Designing a minibinder against an EfeO-type cupredoxin-like protein

The starting design was an 80-residue helical minibinder that rested its first and fourth helices on the loops of its target, a bacterial EfeO-type cupredoxin-like domain-containing protein. All structures and binding outcomes here were computed, not measured.

Target sequence: MKSDDLDTQGAQRRALLGRVAVAAAGMIVFGAPWRAGAAQTNAVHIDNFTFSPATLTVKAGETVTWTNRDDEPHTVTSAATPRVFASGALDTDGTYAFTFDKPGTYPYFCAIHPHMTGVIVVK

Starting design: QSVRDIIRREIDYLNEVGLPTDELYREVEQIPDTEELIERLMEILEEELDENADNPEIAAAIEQFMTLLRILRRRLRRAR

This is the structural model for those sequences.
Amino acid sequence: MKSDDLDTQGAQRRALLGRVAVAAAGMIVFGAPWRAGAAQTNAVHIDNFTFSPATLTVKAGETVTWTNRDDEPHTVTSAATPRVFASGALDTDGTYAFTFDKPGTYPYFCAIHPHMTGVIVVK
Amino acid sequence: QSVRDIIRREIDYLNEVGLPTDELYREVEQIPDTEELIERLMEILEEELDENADNPEIAAAIEQFMTLLRILRRRLRRAR
Repeated sequence: MKSDDLDTQGAQRRALLGRVAVAAAGMIVFGAPWRAGAAQTNAVHIDNFTFSPATLTVKAGETVTWTNRDDEPHTVTSAATPRVFASGALDTDGTYAFTFDKPGTYPYFCAIHPHMTGVIVVK
Repeated sequence: QSVRDIIRREIDYLNEVGLPTDELYREVEQIPDTEELIERLMEILEEELDENADNPEIAAAIEQFMTLLRILRRRLRRAR
């Protein structure tokens, strides 16, 4: 079988078998976050009117993604003048992403709930 | 933080990015009903957006404020 279907299935099966040791590194399952750090460490969740984590450190050139898990709308609004980033309204499960190219400290807030604050530290 | 404090904070930001804001502040002082105030601010901001379409920073700030006002209006209507 030399069709695209076989190539896809064959590659997936070989990748799985060849990566049993990587899958056995299911350290995520065992609370070993070294793979989690590589996969989705630059995430902020919005839940219970809180940015979590409240302070997130990233390297210059990295992208941060916010996800709203509240039933209420929120924003991700830079506290700088002029604003460096602004998400607009994020409804439930809405996402916003921003890539930080320059080292610095980037405070932000929810414009609807201004006591909700966070900081991105870019090194 | 009150709805009016949120509105003033956004007017302050518009002033900081270079939009003349005396009319907006005056409306906040003159209109005691918050839903009526929001409707009036939306009217003014629609006109300001058209007049400032060539200034991306000011236009973006106006659009952000209008989005916020729509959210606040929706909340006030649900609270009745």

On helix 1, the binder's Ile6 lay against target Pro114, while Glu10, Tyr13 and Glu16 faced the target's Thr81–Arg83 stretch. On helix 4, Gln64 also reached target Arg83, and Leu68 and Ile71 met target Ile112. Each mutant was made from the best design so far, called the template.

1. The first mutant had glutamine in place of Glu16, which hydrogen-bonded to target Thr81, and phenylalanine in place of Leu68, which touched target Ala111 and Ile112. Versus the template, it was predicted to be a far weaker binder. It could not be placed reliably on the target. The ring may have been too bulky, but neither edit was tested alone.

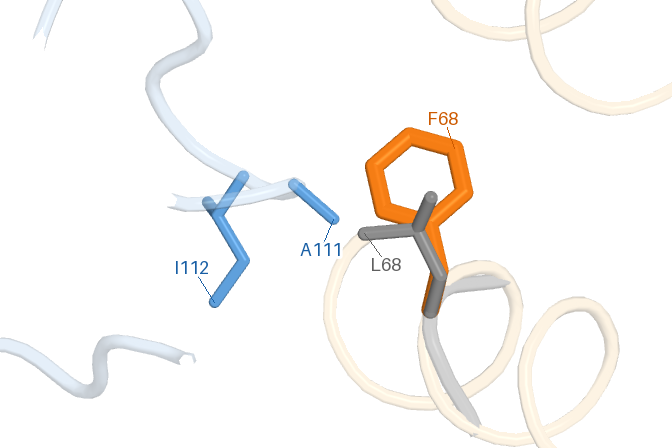
Phenylalanine (orange) in place of Leu68 (gray), overlaid on the template's pose beside target Ala111 and Ile112 (blue). In every panel, a dashed line is a polar contact in that particular model; the description keeps to bonds found in a majority of the models.

2. Next came threonine in place of Gln1, which had no lasting contact, and aspartate in place of Ile6, which lay against target Pro114. This sequence was modelled as binding much more loosely, with no dependable pose. A charge was plausibly costly against the nonpolar proline ring.

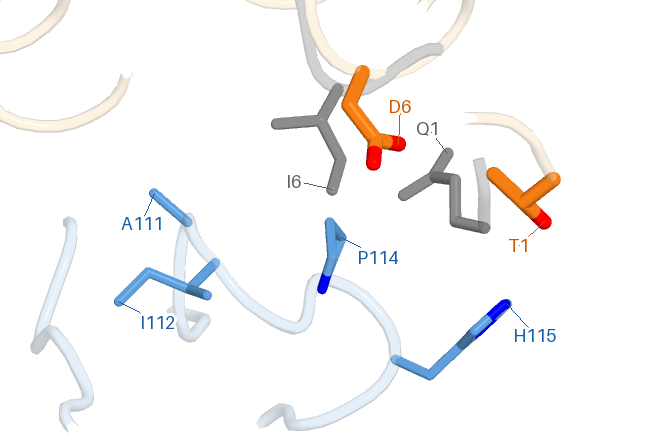
Binder Thr1 and Asp6, overlaid on the template's pose near target Ile112, Pro114 and His115.

3. This mutant put methionine in place of Gln1 and proline in place of Glu10, the salt-bridge partner of target Arg83. It was predicted to bind far worse, and its placement was uncertain. Proline removes the charge and tends to break helices, and either effect could have mattered.

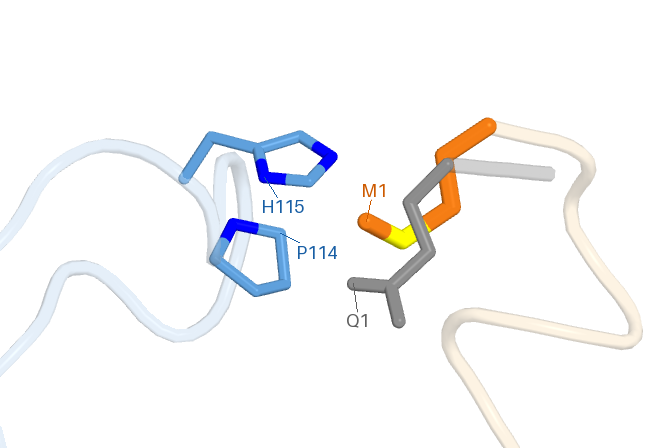
Methionine in place of Gln1, overlaid on the template's pose near target Pro114 and His115.

4. Valine went in place of Ile6, beside target Pro114, and glutamine in place of Arg75, which only grazed target Ile112 and His113. The mutant was predicted to be the stronger binder and became the template. Val6 kept the proline contact, while Gln75 hydrogen-bonded to target Glu72 and leaned on Pro73. These added contacts offered a likely explanation, although valine may have contributed.

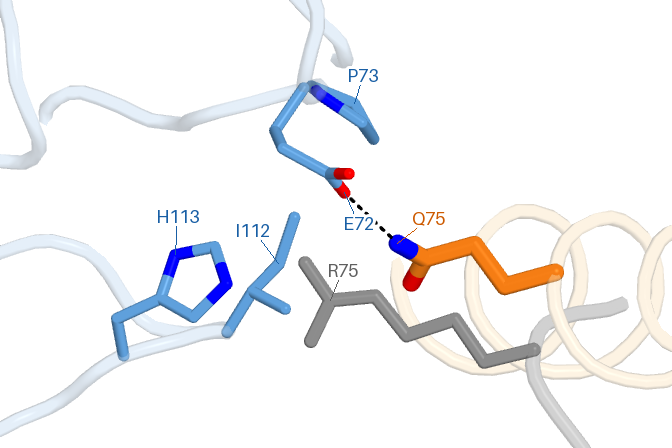
Glutamine in place of Arg75, with target Glu72, Pro73, Ile112 and His113.

5. Here leucine stood in place of Tyr13, which covered target Thr81, Pro82 and Arg83 and hydrogen-bonded to the Arg83 backbone, and methionine in place of Glu16, the partner of target Thr81. Computed binding was much looser, and no reliable pose emerged. Neither new side chain could supply the old hydrogen bonds, a possible reason for the loss.

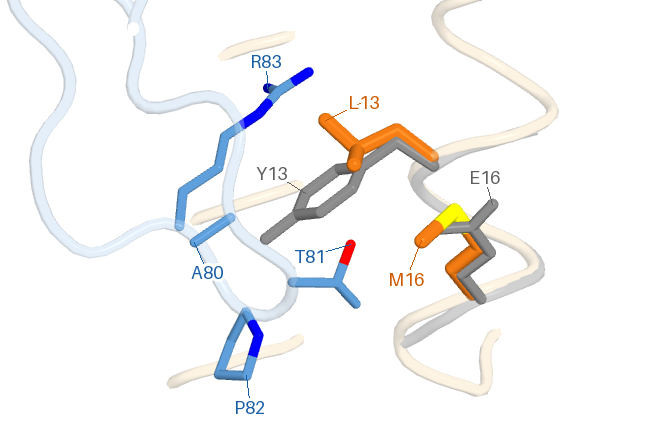
Binder Leu13 and Met16, overlaid on the template's pose beside target Thr81, Pro82 and Arg83.

6. Aspartate in place of Val6, next to target Pro114, was paired with serine in place of Tyr13, on the target's Thr81–Arg83 stretch. The mutant was expected to bind far worse and had no clear placement. Both a charge at a nonpolar contact and the loss of the ring were plausible causes.

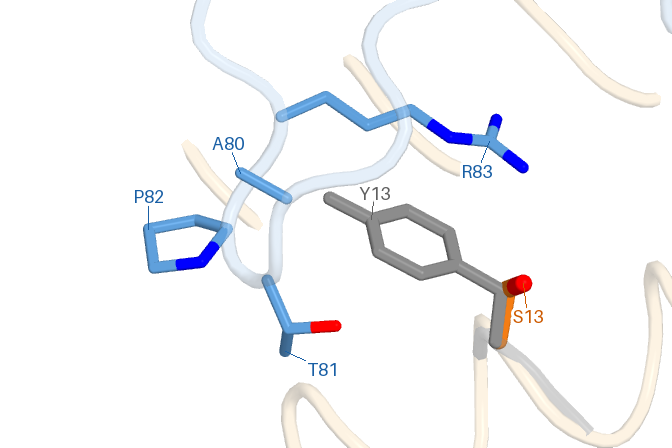
Serine in place of Tyr13, overlaid on the template's pose beside target Thr81, Pro82 and Arg83.

7. This mutant carried arginine in place of Glu16, which bonded to target Thr81, and isoleucine in place of Leu68, which touched target Ala111 and Ile112. It was predicted to be the stronger binder, and both edits were carried forward. Each new residue kept its predecessor's partners, so the contacts did not explain the gain.

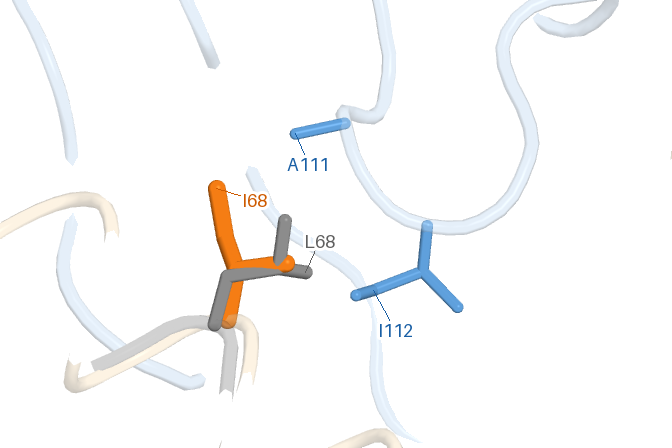
Isoleucine in place of Leu68, with target Ala111 and Ile112.

8. Glutamine went in place of Arg9, by now against target Pro114, and aspartate in place of Glu10, which paired with target Arg83. The sequence was modelled as binding much more loosely. Gln9 still touched the proline, but Asp10 lost the salt bridge, binder Arg16 lay near the like-charged target Arg83, and binder Gln64 and Thr67 lost contacts. Aspartate, one carbon shorter than glutamate, probably could not reach its partner.

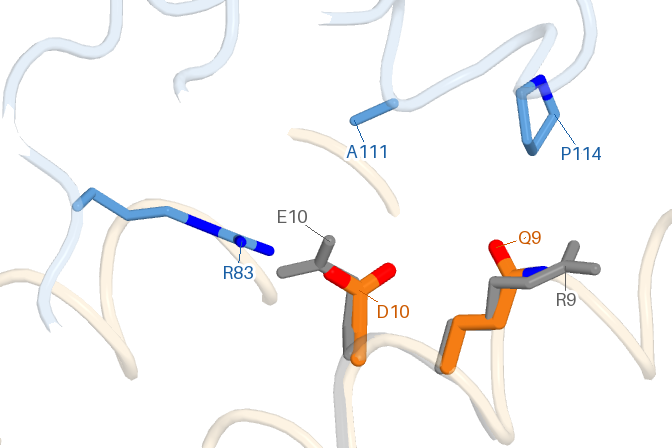
Binder Gln9 and Asp10, with target Arg83, Ala111 and Pro114.

9. The edits were lysine in place of Gln1, which in this template hydrogen-bonded to target His115, and glutamine in place of Tyr13, on the target's Thr81–Arg83 stretch. The mutant was predicted to bind far worse, with no trustworthy pose. Glutamine can hydrogen-bond but may have lacked the ring's broad surface, and the lysine could also have hurt.

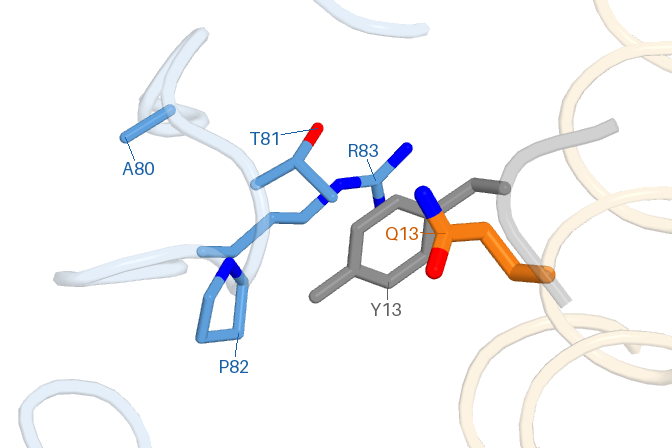
Glutamine in place of Tyr13, with target Thr81, Pro82 and Arg83.

10. Histidine in place of Tyr13, on that same stretch, accompanied glutamate in place of Arg16, which bonded to target Thr81. Versus the template, this was a far weaker binder in the prediction. His13 touched only target Arg83, without the backbone hydrogen bond, and Glu16 merely brushed the loop. The smaller ring seemed a poor substitute for tyrosine, though the two effects were not separated.

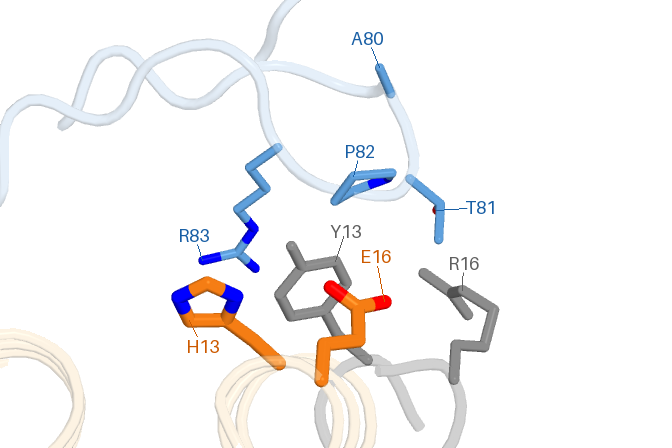
Binder His13 and Glu16, with target Thr81, Pro82 and Arg83.

11. This mutant had aspartate in place of Glu10, the partner of target Arg83, and arginine in place of Glu57, which rested on target Pro82. Its computed binding was much looser. Arg57 kept the proline contact, but the salt bridge vanished and binder Arg16 again sat near target Arg83. The same pattern in mutant 8 pointed to their shared Asp10 as the likely cause.

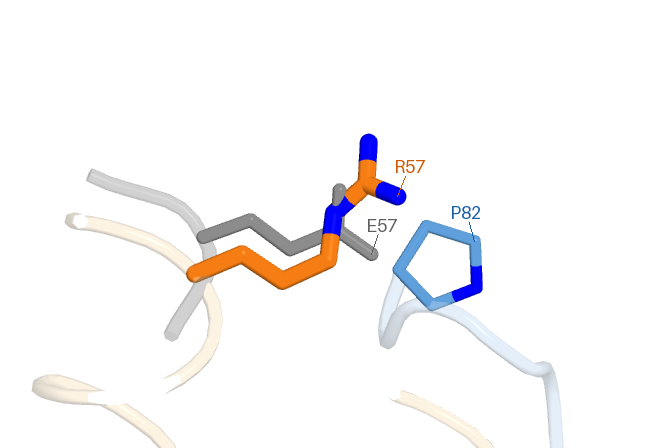
Arginine in place of Glu57, with target Pro82.

12. Isoleucine went in place of Glu10, opposite target Arg83, and tyrosine in place of Arg78, which skimmed target Asp71, Glu72 and Pro73. The mutant was expected to bind far worse, and its position was unresolved. Isoleucine cannot form a salt bridge, which again suggested a need for glutamate there.

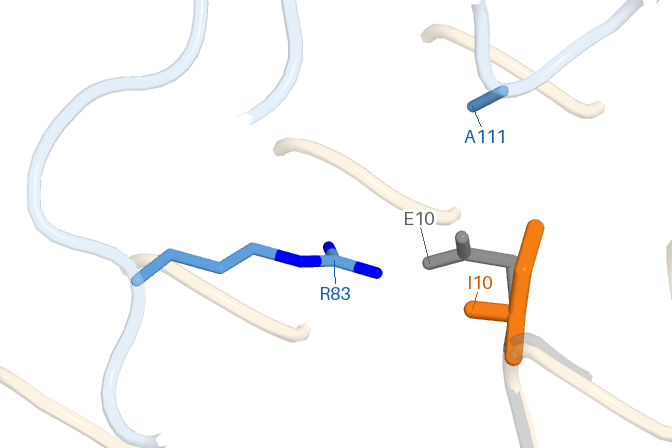
Isoleucine in place of Glu10, overlaid on the template's pose near target Arg83 and Ala111.

13. Tyrosine in place of Leu72, which touched target Ile112, came with glutamate in place of Arg74, which formed a salt bridge with target Asp91. The mutant was predicted to be the weaker binder. Tyr72 kept its contact and added a hydrogen bond to the target's Ile112 backbone, but Glu74 found no steady partner. Losing the charge pair probably outweighed the new bond.

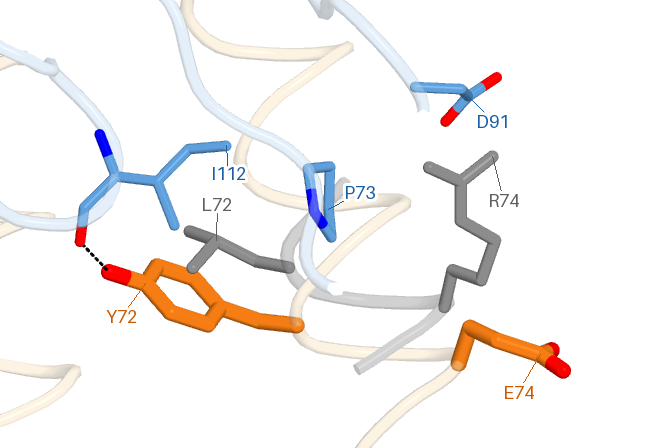
Binder Tyr72 and Glu74, with target Pro73, Asp91 and Ile112.

14. Next were glutamate in place of Gln1, which bonded to target His115, and methionine in place of Leu72, beside target Ile112. The sequence was modelled as binding about as tightly, and the template stayed. Glu1 lay against target Pro114 instead, and Met72 made no lasting contact, so neither old contact appeared essential.

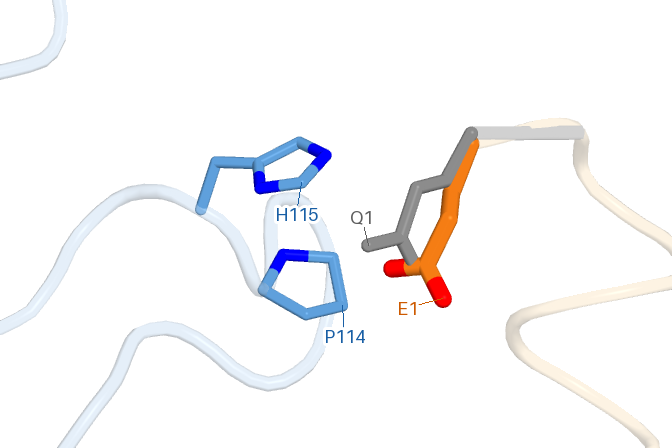
Glutamate in place of Gln1, with target Pro114 and His115.

15. This mutant put aspartate in place of Glu57, on target Pro82, and serine in place of Thr67, on target Gly88. It was predicted to bind better and became the template. Asp57 stayed on the proline, joined by binder Val17, and Ser67 hydrogen-bonded to the backbone of target Ala89. Binder Gln64 left target Arg83 and Ala86 to bond with Thr77 and the Gly88 backbone. The smaller side chains may together have let helix 4 settle more favorably.

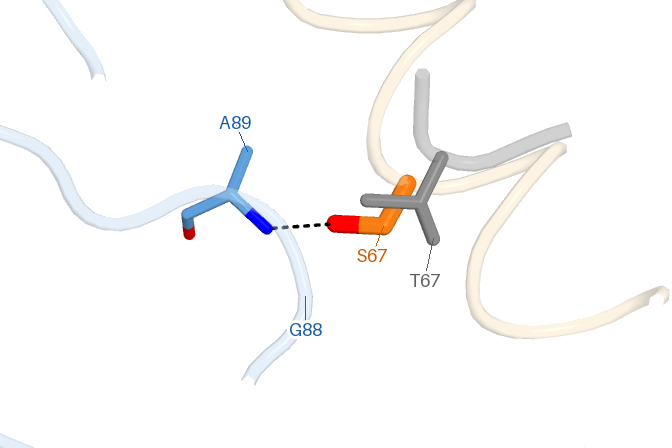
Serine in place of Thr67, with target Gly88 and Ala89.

16. Valine went in place of Ala59, which had no steady contact, and glutamate in place of Gln64, which bonded to target Thr77 and Gly88. The mutant was predicted to be about an equally good binder and was not adopted. Val59 made no lasting contact either. Glu64 kept target Thr77, touched Ala86 and formed a salt bridge with Arg83, but lost the Gly88 bond, perhaps an even trade.

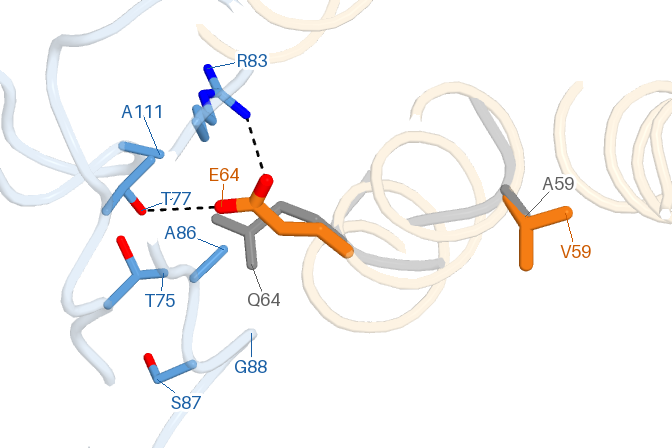
Binder Glu64 and Val59, with target Thr77, Arg83, Ala86 and Gly88.

The best design overall was mutant 15, predicted to bind far better than the start through a confidently modelled interface. It carried Val6, Arg16, Asp57, Ser67, Ile68 and Gln75.

Final design: QSVRDVIRREIDYLNRVGLPTDELYREVEQIPDTEELIERLMEILEEELDENADNPDIAAAIEQFMSILRILRRQLRRAR

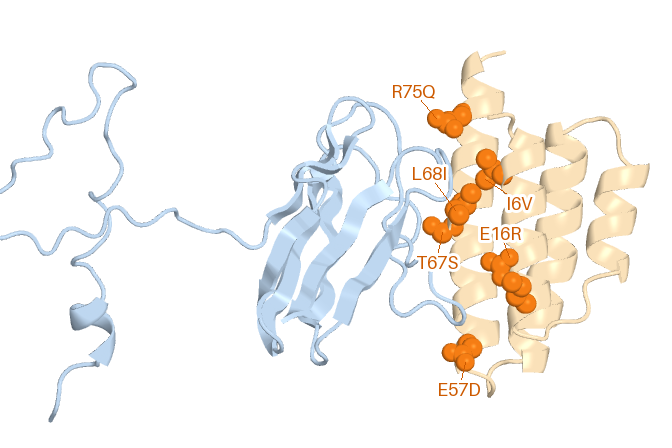
The final complex, with the target pale blue, the binder pale orange and side chains that differ from the start as orange spheres.

On the binder's helix 1, the predictions favored glutamate at position 10, long enough to pair with target Arg83, and tyrosine at 13, to cover that loop and bond to its backbone. They also favored a small nonpolar residue at 6, finally beside target Ile112, and accepted arginine at 16 as a hydrogen-bond partner for target Thr81.

On helix 4, they favored aspartate at 57 against target Pro82, polar side chains at 64 and 67 for target Thr77 and the Gly88–Ala89 backbone, and aliphatic ones at 68 and 71 against target Thr75, Pro73 and Ala89. A positive charge at 74 for target Asp91 and glutamine at 75 for target Glu72 completed that face.

The predictions disfavored replacing the binder's Glu10 or Tyr13, putting an acid at 6 or 74, and possibly placing a bulky ring at 68. Because the edits came in pairs, each single-position preference remained an inference.